# Side-chain replacements in a minibinder against a bacterial LysR family transcriptional regulator

The surface covered by the binder was a mostly helical face of a bacterial LysR family transcriptional regulator, where a strip of nonpolar side chains ran between charged and polar residues. The binder, 73 residues long, lay against it as two helices joined by a loop.

Target sequence: MSLVQLEYFVAIAEEGNIGRAAKRLHVSQPPLSRQLKSLEEELGADLFKRTPRGVQLLPHGKRFLEHARRILAEVEQAKICLAPLASHRPA

Starting binder sequence: SSSIIISAIYNALDAILDGIIIILRAALSRGRRRGGRGDGRRTDRLLDKAFNASLNALRLLRKLIEALRAASS

The two are predicted to dock like this:
């Protein structure tokens, strides 16, 4: 699993649609779908079901989304705190 | 002069992220090992524990980074 897979998962969950998530992330749809499938295979569980309008979170997907958001936020805060140590010069 | 420490912090972050997958796969495998019964509550509790442990590890890492920033001033 990677931060990219978590970011892709959250975008798809929030948009409810893989095409809209791809547009939001500025990526094409095939790599987005591939990374989501890879994440589900690694977890051994489906996170979404297909619907007429796109995708809908399954119960494990809803719990995974709650946790994924918290993990991504904490990673971002750690990066912000680390940036001054990695560089003492402003950009 | 802190490049070794910064590299160690990035390595710790990567290890935490890799550990999340290992723990989550173990939790899901345990929930399914007994014939695929609908033990979603046990699986959800194992996932919650795994995510909470991972989140706590990230928070400790952030506190270490904050302490290093304070000491470097």
């Amino acid at each position: 699993m990677s931060l990219v897979q978590l970011e892709y998962f959250v975008a798809i969950a929030e948009e409810g649609n893989i095409g809209r998530a791809a547009k939001r992330l500025h990526v094409s749809q095939p790599p987005l779908s591939r990374q989501l499938k890879s994440l589900e295979e690694e977890l051994g569980a489906d996170l979404f079901k297909r619907t007429p309008r796109g995708v809908q979170l399954l119960p494990h997907g809803k719990r995974f989304l709650e946790h994924a958001r918290r993990i991504l936020a904490e990673v971002e805060q750690a990066k912000i705190c680390l940036a001054p140590l990695a560089s003492h010069r402003p950009a | 002069s802190s490049s070794i420490i910064i590299s160690a912090i990035y390595n710790a972050l990567d290890a935490i992220l890799d550990g999340i997958i290992i723990i989550l796969r173990a939790a899901l495998s345990r929930g399914r090992r007994r014939g695929g019964r609908g033990d979603g509550r046990r699986t959800d509790r194992l996932l919650d524990k795994a995510f909470n442990a991972s989140l706590n590890a990230l928070r400790l890492l952030r506190k270490l980074i904050e302490a290093l920033r304070a000491a470097s001033s």

A script chose the replacements and applied them to the current lead, the best design up to that point, beginning with the starting sequence. All structures and effects on binding came from computation, and none was measured.

## Design 1. Arg25Glu/Arg32Ile/Asp44Val

Versus the current lead, the Arg25Glu/Arg32Ile/Asp44Val variant was probably the weaker binder. On the binder's first helix, Arg25 and Arg32 had hydrogen-bonded to the backbone of target Glu42 and Gly44, respectively, while Asp44 on the second helix had rested against target Arg63. The variant could not be placed reliably, so its contacts were unknown. Neither glutamate nor isoleucine can replace arginine as a hydrogen-bond donor, and Glu25 may have been repelled by target Glu42, but the individual effects were not separated.

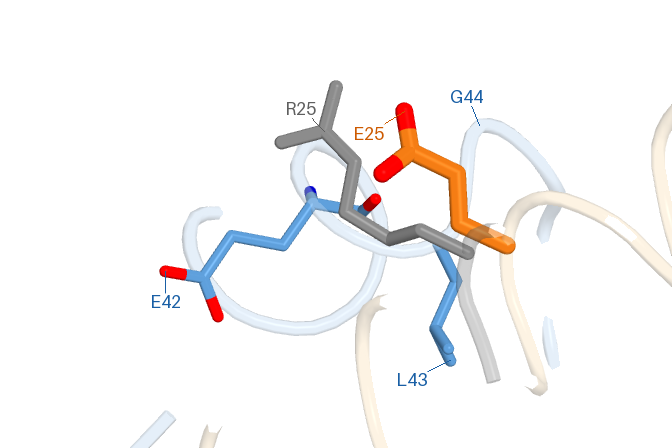
Arg25Glu, with the old side chain in gray, the new one in orange, and target Glu42, Leu43 and Gly44 in blue. Dashes in these pictures mark polar contacts in a single prediction; a bond that most other predictions lack is treated as absent in the text.

## Design 2. Asp44Leu/Leu55Arg/Arg69Val

In the prediction, Asp44Leu/Leu55Arg/Arg69Val seemed to bind about as strongly as the current lead, and it was not retained. Binder Leu44 still lay against target Arg63. Binder Arg55 kept the leucine's contacts with target Arg70 and Ile71, but left Glu74 and brought a like charge near Arg70. The shorter binder Val69 no longer reached target Cys81, and binder Thr43 parted from target His60. These changes may each have been minor, or may have cancelled.

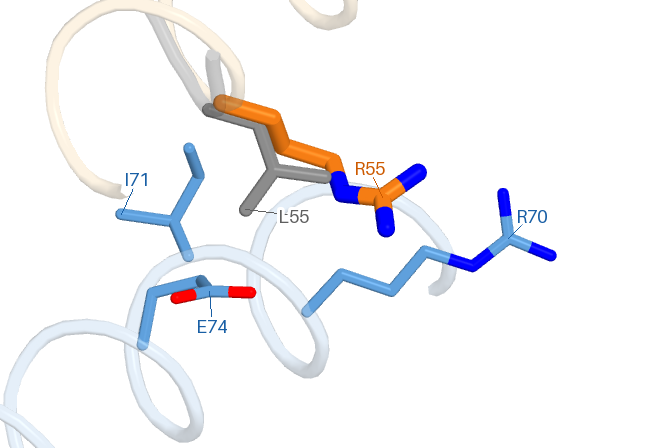
Leu55Arg beside target Arg70, Ile71 and Glu74.

## Design 3. Asn52Ile

The predicted outcome for Asn52Ile, relative to the current lead, was a wash, and the asparagine stayed. On the binder's second helix, Asn52 had only grazed target His67 and Arg70, and isoleucine found no lasting partner. The position appeared too peripheral for added nonpolar surface to help.

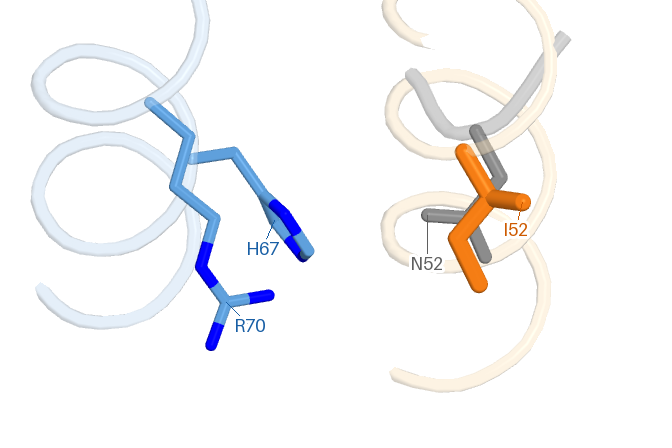
Asn52Ile with target His67 and Arg70.

## Design 4. Leu28Phe

Leu28Phe likely gave better binding in the model, and this design became the current lead. Late in the binder's first helix, Leu28 had contacted target Leu43 and Ala45. Phenylalanine preserved both contacts and also reached target His60. The larger, flat ring plausibly covered more of this patch than leucine could.

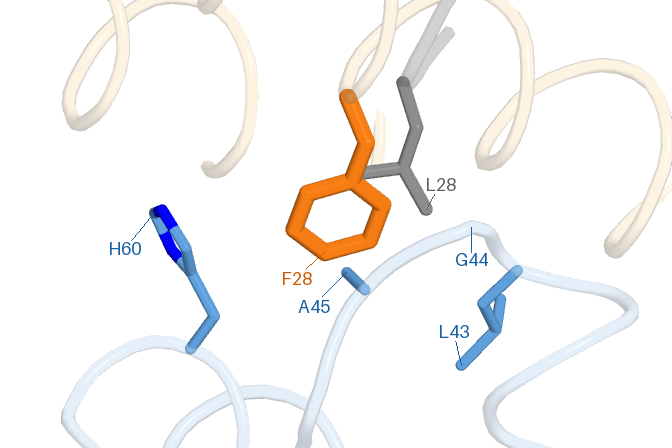
Leu28Phe with target Leu43, Gly44, Ala45 and His60.

## Design 5. Ser2Asp

With Ser2Asp applied, binding was predicted to be maintained, and the lead did not change. Ser2, at the binder's amino terminus, had no persistent contact, and aspartate only brushed target Leu85 and Arg89. No salt bridge formed, perhaps because the helix end was too exposed to hold one.

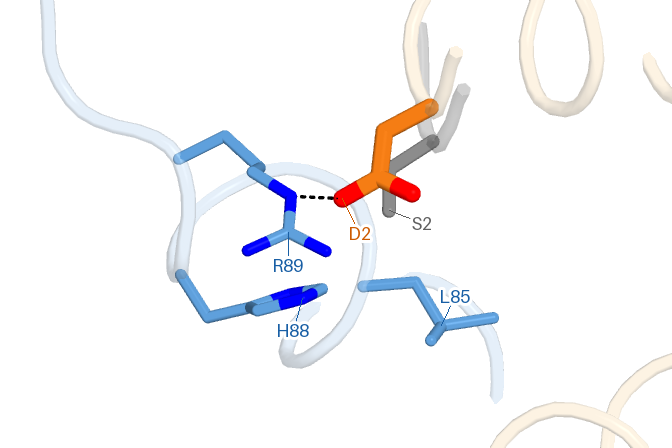
Ser2Asp near target Leu85, His88 and Arg89.

## Design 6. Leu24Phe

Here Leu24Phe lowered predicted binding and was discarded. Leu24, in the binder's first helix, had rested on target Leu43. Phenylalanine contacted target Phe64 as well, and binder Asp44 gained a salt bridge to target Arg63. These added contacts did not explain the loss, although the rigid ring may have crowded a site already suited to leucine.

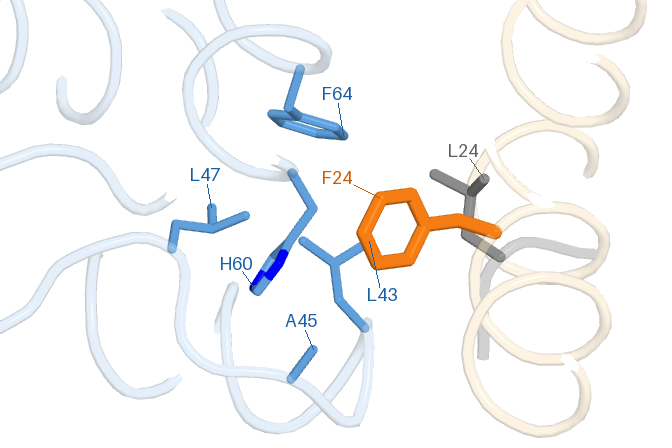
Leu24Phe among target Leu43, Ala45, Leu47, His60 and Phe64.

## Design 7. Asp39Ala/Phe51Trp/Arg69Lys

Against the current lead, Asp39Ala/Phe51Trp/Arg69Lys was predicted to be by far the weaker binder, and it was dropped. Phe51, on the binder's second helix, had nestled among target Phe64, His67 and Ile71. Binder Arg69 had lain along target Cys81, Pro84 and Leu85, whereas Asp39 in the binder's loop had no stable partner. No dependable binding arrangement emerged for the variant. Tryptophan may have been too bulky for the phenylalanine site, but it was not tested alone.

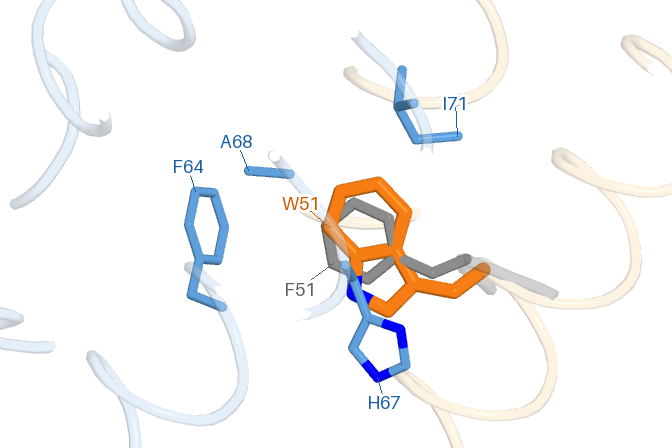
Phe51Trp with target Phe64, His67, Ala68 and Ile71.

## Design 8. Leu13Ile/Asp48Glu/Asn52Arg

As modelled, Leu13Ile/Asp48Glu/Asn52Arg seemed to bind less strongly than the current lead, which was kept. Binder Leu13 had packed against target Leu3 and Val75, which the β-branched isoleucine scarcely reached. Binder Asp48 had formed a salt bridge with target Arg63 and a hydrogen bond with His67, and glutamate lost both while still touching His67. Binder Arg52 engaged nothing consistently. Looser packing, lost polar bonds or both could have been responsible, and a new salt bridge from binder Asp44 to target Arg63 apparently did not compensate.

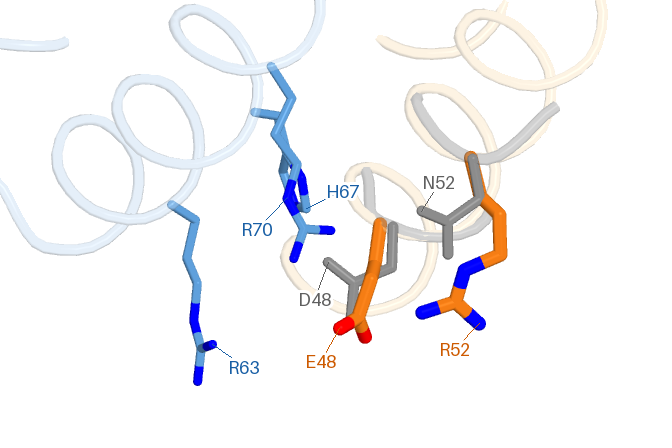
Asp48Glu/Asn52Arg with target Arg63, His67 and Arg70.

## Design 9. Leu17Ala

The computed outcome for Leu17Ala, compared with the current lead, was a loss, so leucine remained. Midway along the binder's first helix, Leu17 had contacted target Ser2 and Leu3, but alanine reached only Leu3. Shortening the side chain probably left part of the target's amino-terminal surface uncovered.

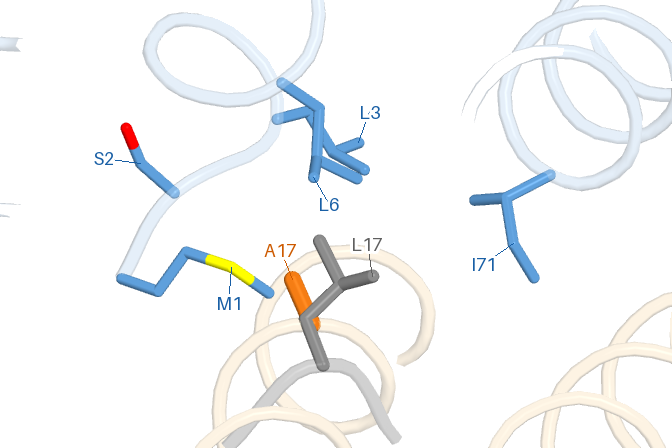
Leu17Ala with target Met1, Ser2, Leu3, Leu6 and Ile71.

## Design 10. Thr43Asp

For Thr43Asp the prediction was likely worse binding, and the replacement was set aside. Near the start of the binder's second helix, Thr43 had leaned on target His60. Aspartate made no sustained contact, and neighboring binder Asp44 lost its hydrogen bond to the same histidine. Adjacent carboxylates may have repelled each other and disturbed this edge of the interface.

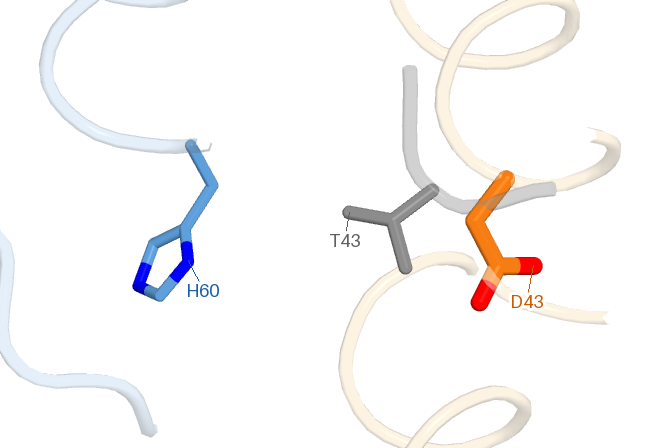
Thr43Asp near target His60.

## Design 11. Ile21Gly

With Ile21Gly applied, binding was predicted to be enhanced, and the design, which also carried Phe28, became the current lead. In the binder's first helix, Ile21 had pressed against target Met1 and Glu42. Glycine only skimmed these residues and Leu43, and binder Leu55 lost contact with target Glu74. The contacts did not account for the gain. Removing a branched side chain might have let the helix settle more comfortably, despite glycine's usual cost to helix stability.

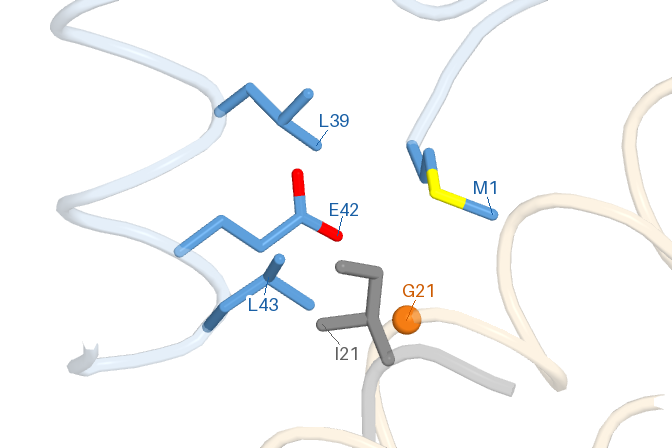
Ile21Gly with target Met1, Leu39, Glu42 and Leu43.

## Design 12. Ile9Ala

Here Ile9Ala kept predicted binding steady and was not carried forward. Early in the binder's first helix, both isoleucine and alanine contacted target Leu82, suggesting that a methyl group sufficed. Binder Ile65 lost contact with target Ala78 at no evident cost.

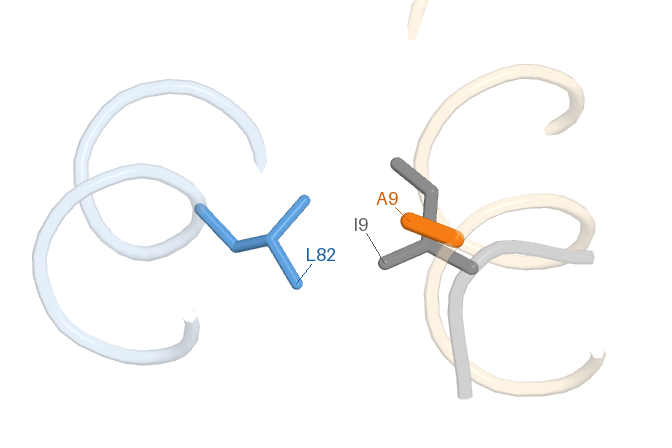
Ile9Ala beside target Leu82.

## Design 13. Ser2Asn

Versus the current lead, the Ser2Asn variant was expected to be an equally good binder, and serine was kept. Binder Ser2 had made glancing contact with target Leu85, which asparagine did not sustain. As with aspartate, the side chain at this helix tip appeared to matter little.

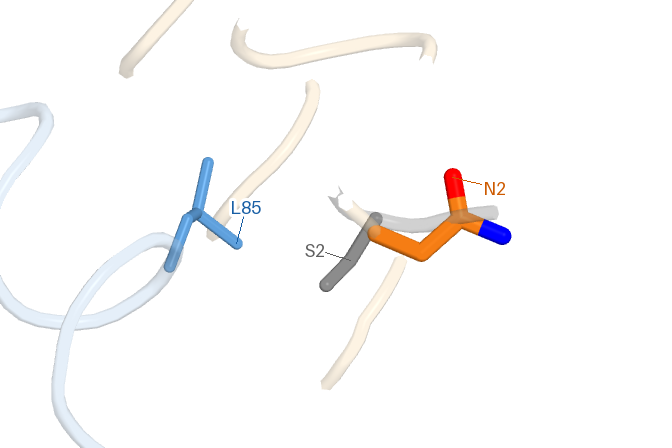
Ser2Asn near target Leu85.

## Design 14. Ile20Leu/Asp44Leu/Ser72Leu

In the prediction, Ile20Leu/Asp44Leu/Ser72Leu seemed to bind far more strongly than the current lead, and it took over that role. Binder Asp44 had hydrogen-bonded to target His60 and touched Arg63, whereas leucine packed against both. Binder Leu20 contacted target Met1 as isoleucine had, and binder Leu72, like serine, hardly reached target Leu85. Binder Leu24, Thr43 and Ile65 lost contact with target Phe64, His60 and Ala78, respectively.

A histidine ring and an arginine's aliphatic stem can suit a nonpolar partner, and leucine favors helices more than any of the residues it replaced. Either effect could have contributed. No single replacement could be credited, particularly as Asp44Leu had brought no net gain in the combination of design 2.

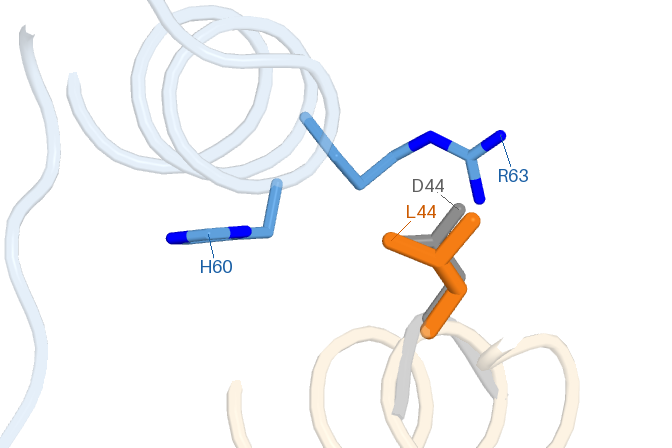
Asp44Leu with target His60 and Arg63.

## Design 15. Ser2Asn/Asp18Arg/Gly38Pro

The modelled outcome for Ser2Asn/Asp18Arg/Gly38Pro was neither gain nor loss, leaving the current lead in place. Binder Asp18 had hydrogen-bonded to the backbone of target Met1, a bond that arginine gave up. Meanwhile, binder Asn2 bonded to the backbone of target Leu85, and Pro38 in the binder's loop met target His60, which glycine had not. The gains and losses may have offset one another.

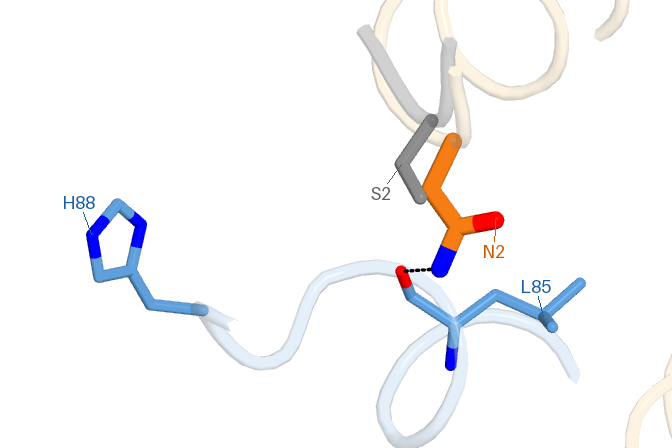
Ser2Asn with target Leu85 and His88.

## Design 16. Ile9Val/Leu55Arg/Ala57Arg

Ile9Val/Leu55Arg/Ala57Arg likely made no difference to modelled binding and was not adopted. Binder Val9 preserved the contact with target Leu82, and binder position 57 stayed out of the interface. Binder Arg55, like leucine, lay against target Arg70 and Ile71. As in design 2, its aliphatic portion apparently stood in for leucine despite the nearby positive charge.

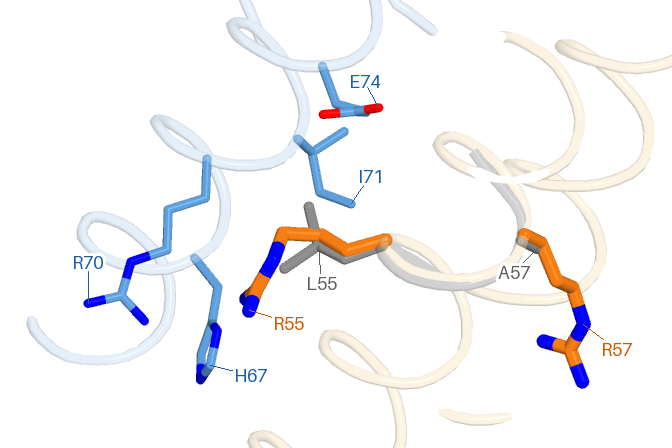
Leu55Arg/Ala57Arg with target His67, Arg70, Ile71 and Glu74.

## Design 17. Gly38Pro

With Gly38Pro alone, binding was expected to be maintained, and the lead stood. Neither residue at this binder loop position held a contact, so the approach to target His60 in design 15 was not reproduced. Stiffening the loop here appeared to offer little.

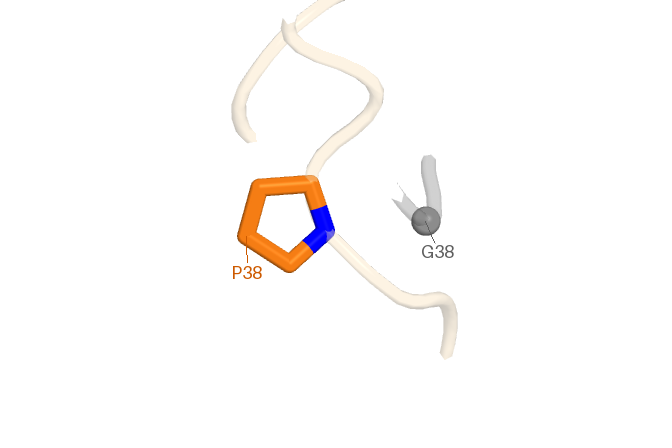
Gly38Pro, with the old binder superimposed on the new pose and no target residue near enough to draw.

## Design 18. Asp48Glu

Here Asp48Glu lowered predicted binding and was rejected. As in design 8, binder Glu48 still touched target His67 but lacked the aspartate's hydrogen bond to it and the salt bridge to target Arg63. Because this replacement stood alone and conserved the charge, the likely cause was the extra methylene carrying the carboxylate out of position.

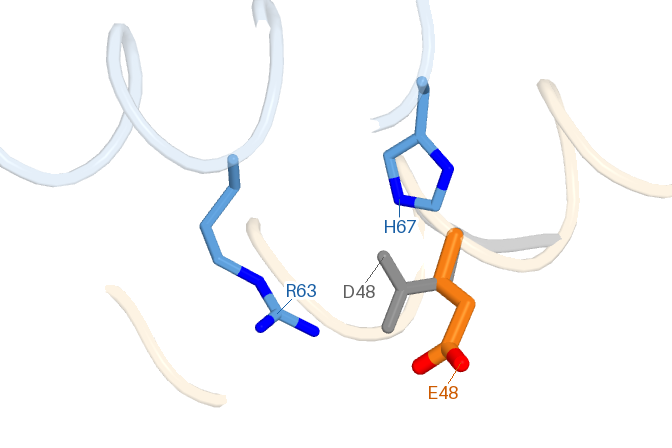
Asp48Glu with target Arg63 and His67.

## Best design

Design 14 was the best overall, carrying Ile20Leu/Ile21Gly/Leu28Phe/Asp44Leu/Ser72Leu. It was predicted to bind far better than the starting design, and its interface was modelled with confidence.

Final binder sequence: SSSIIISAIYNALDAILDGLGIILRAAFSRGRRRGGRGDGRRTLRLLDKAFNASLNALRLLRKLIEALRAALS

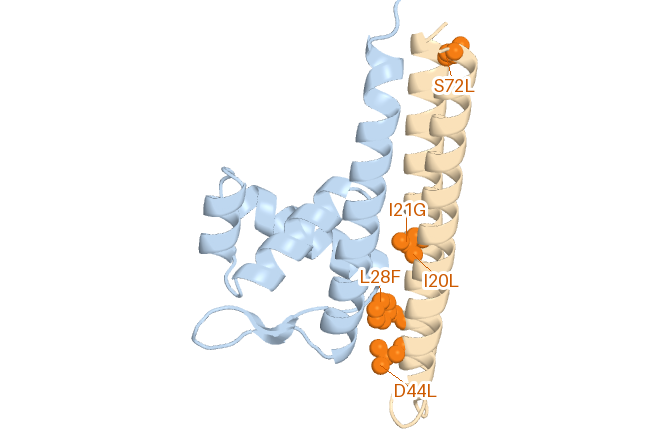
The final complex, with the target in pale blue, the binder in pale orange and the side chains that differ from the start as orange spheres.

## What the predictions favored

The predictions favored a closely fitted nonpolar face. Binder Phe51 and Leu58 covered the region around target Ile71, binder Leu13, Leu17 and Leu20 covered target Val75 and the amino terminus, and binder Ile6, Tyr10 and Ile65 gathered around target Leu82. Size preferences were local: leucine over alanine at binder position 17, glycine over isoleucine at 21, leucine over phenylalanine at 24, and phenylalanine over leucine at 28. Leucines at binder positions 20, 44 and 72 were favored as a group.

Among the polar contacts, the clearest preference was for the short carboxylate of binder Asp48 at target Arg63 and His67. The best design also kept binder Arg25 and Arg32 bonded to the target backbone, and binder Arg59 and Arg62 paired with target Glu74, although the latter arginines were never varied.

The predictions disfavored aspartate at binder position 43, glutamate at 48, and the combinations that introduced Trp51 or removed Arg25 and Arg32. The replacements tried singly at binder positions 2, 9, 38 and 52 made little difference.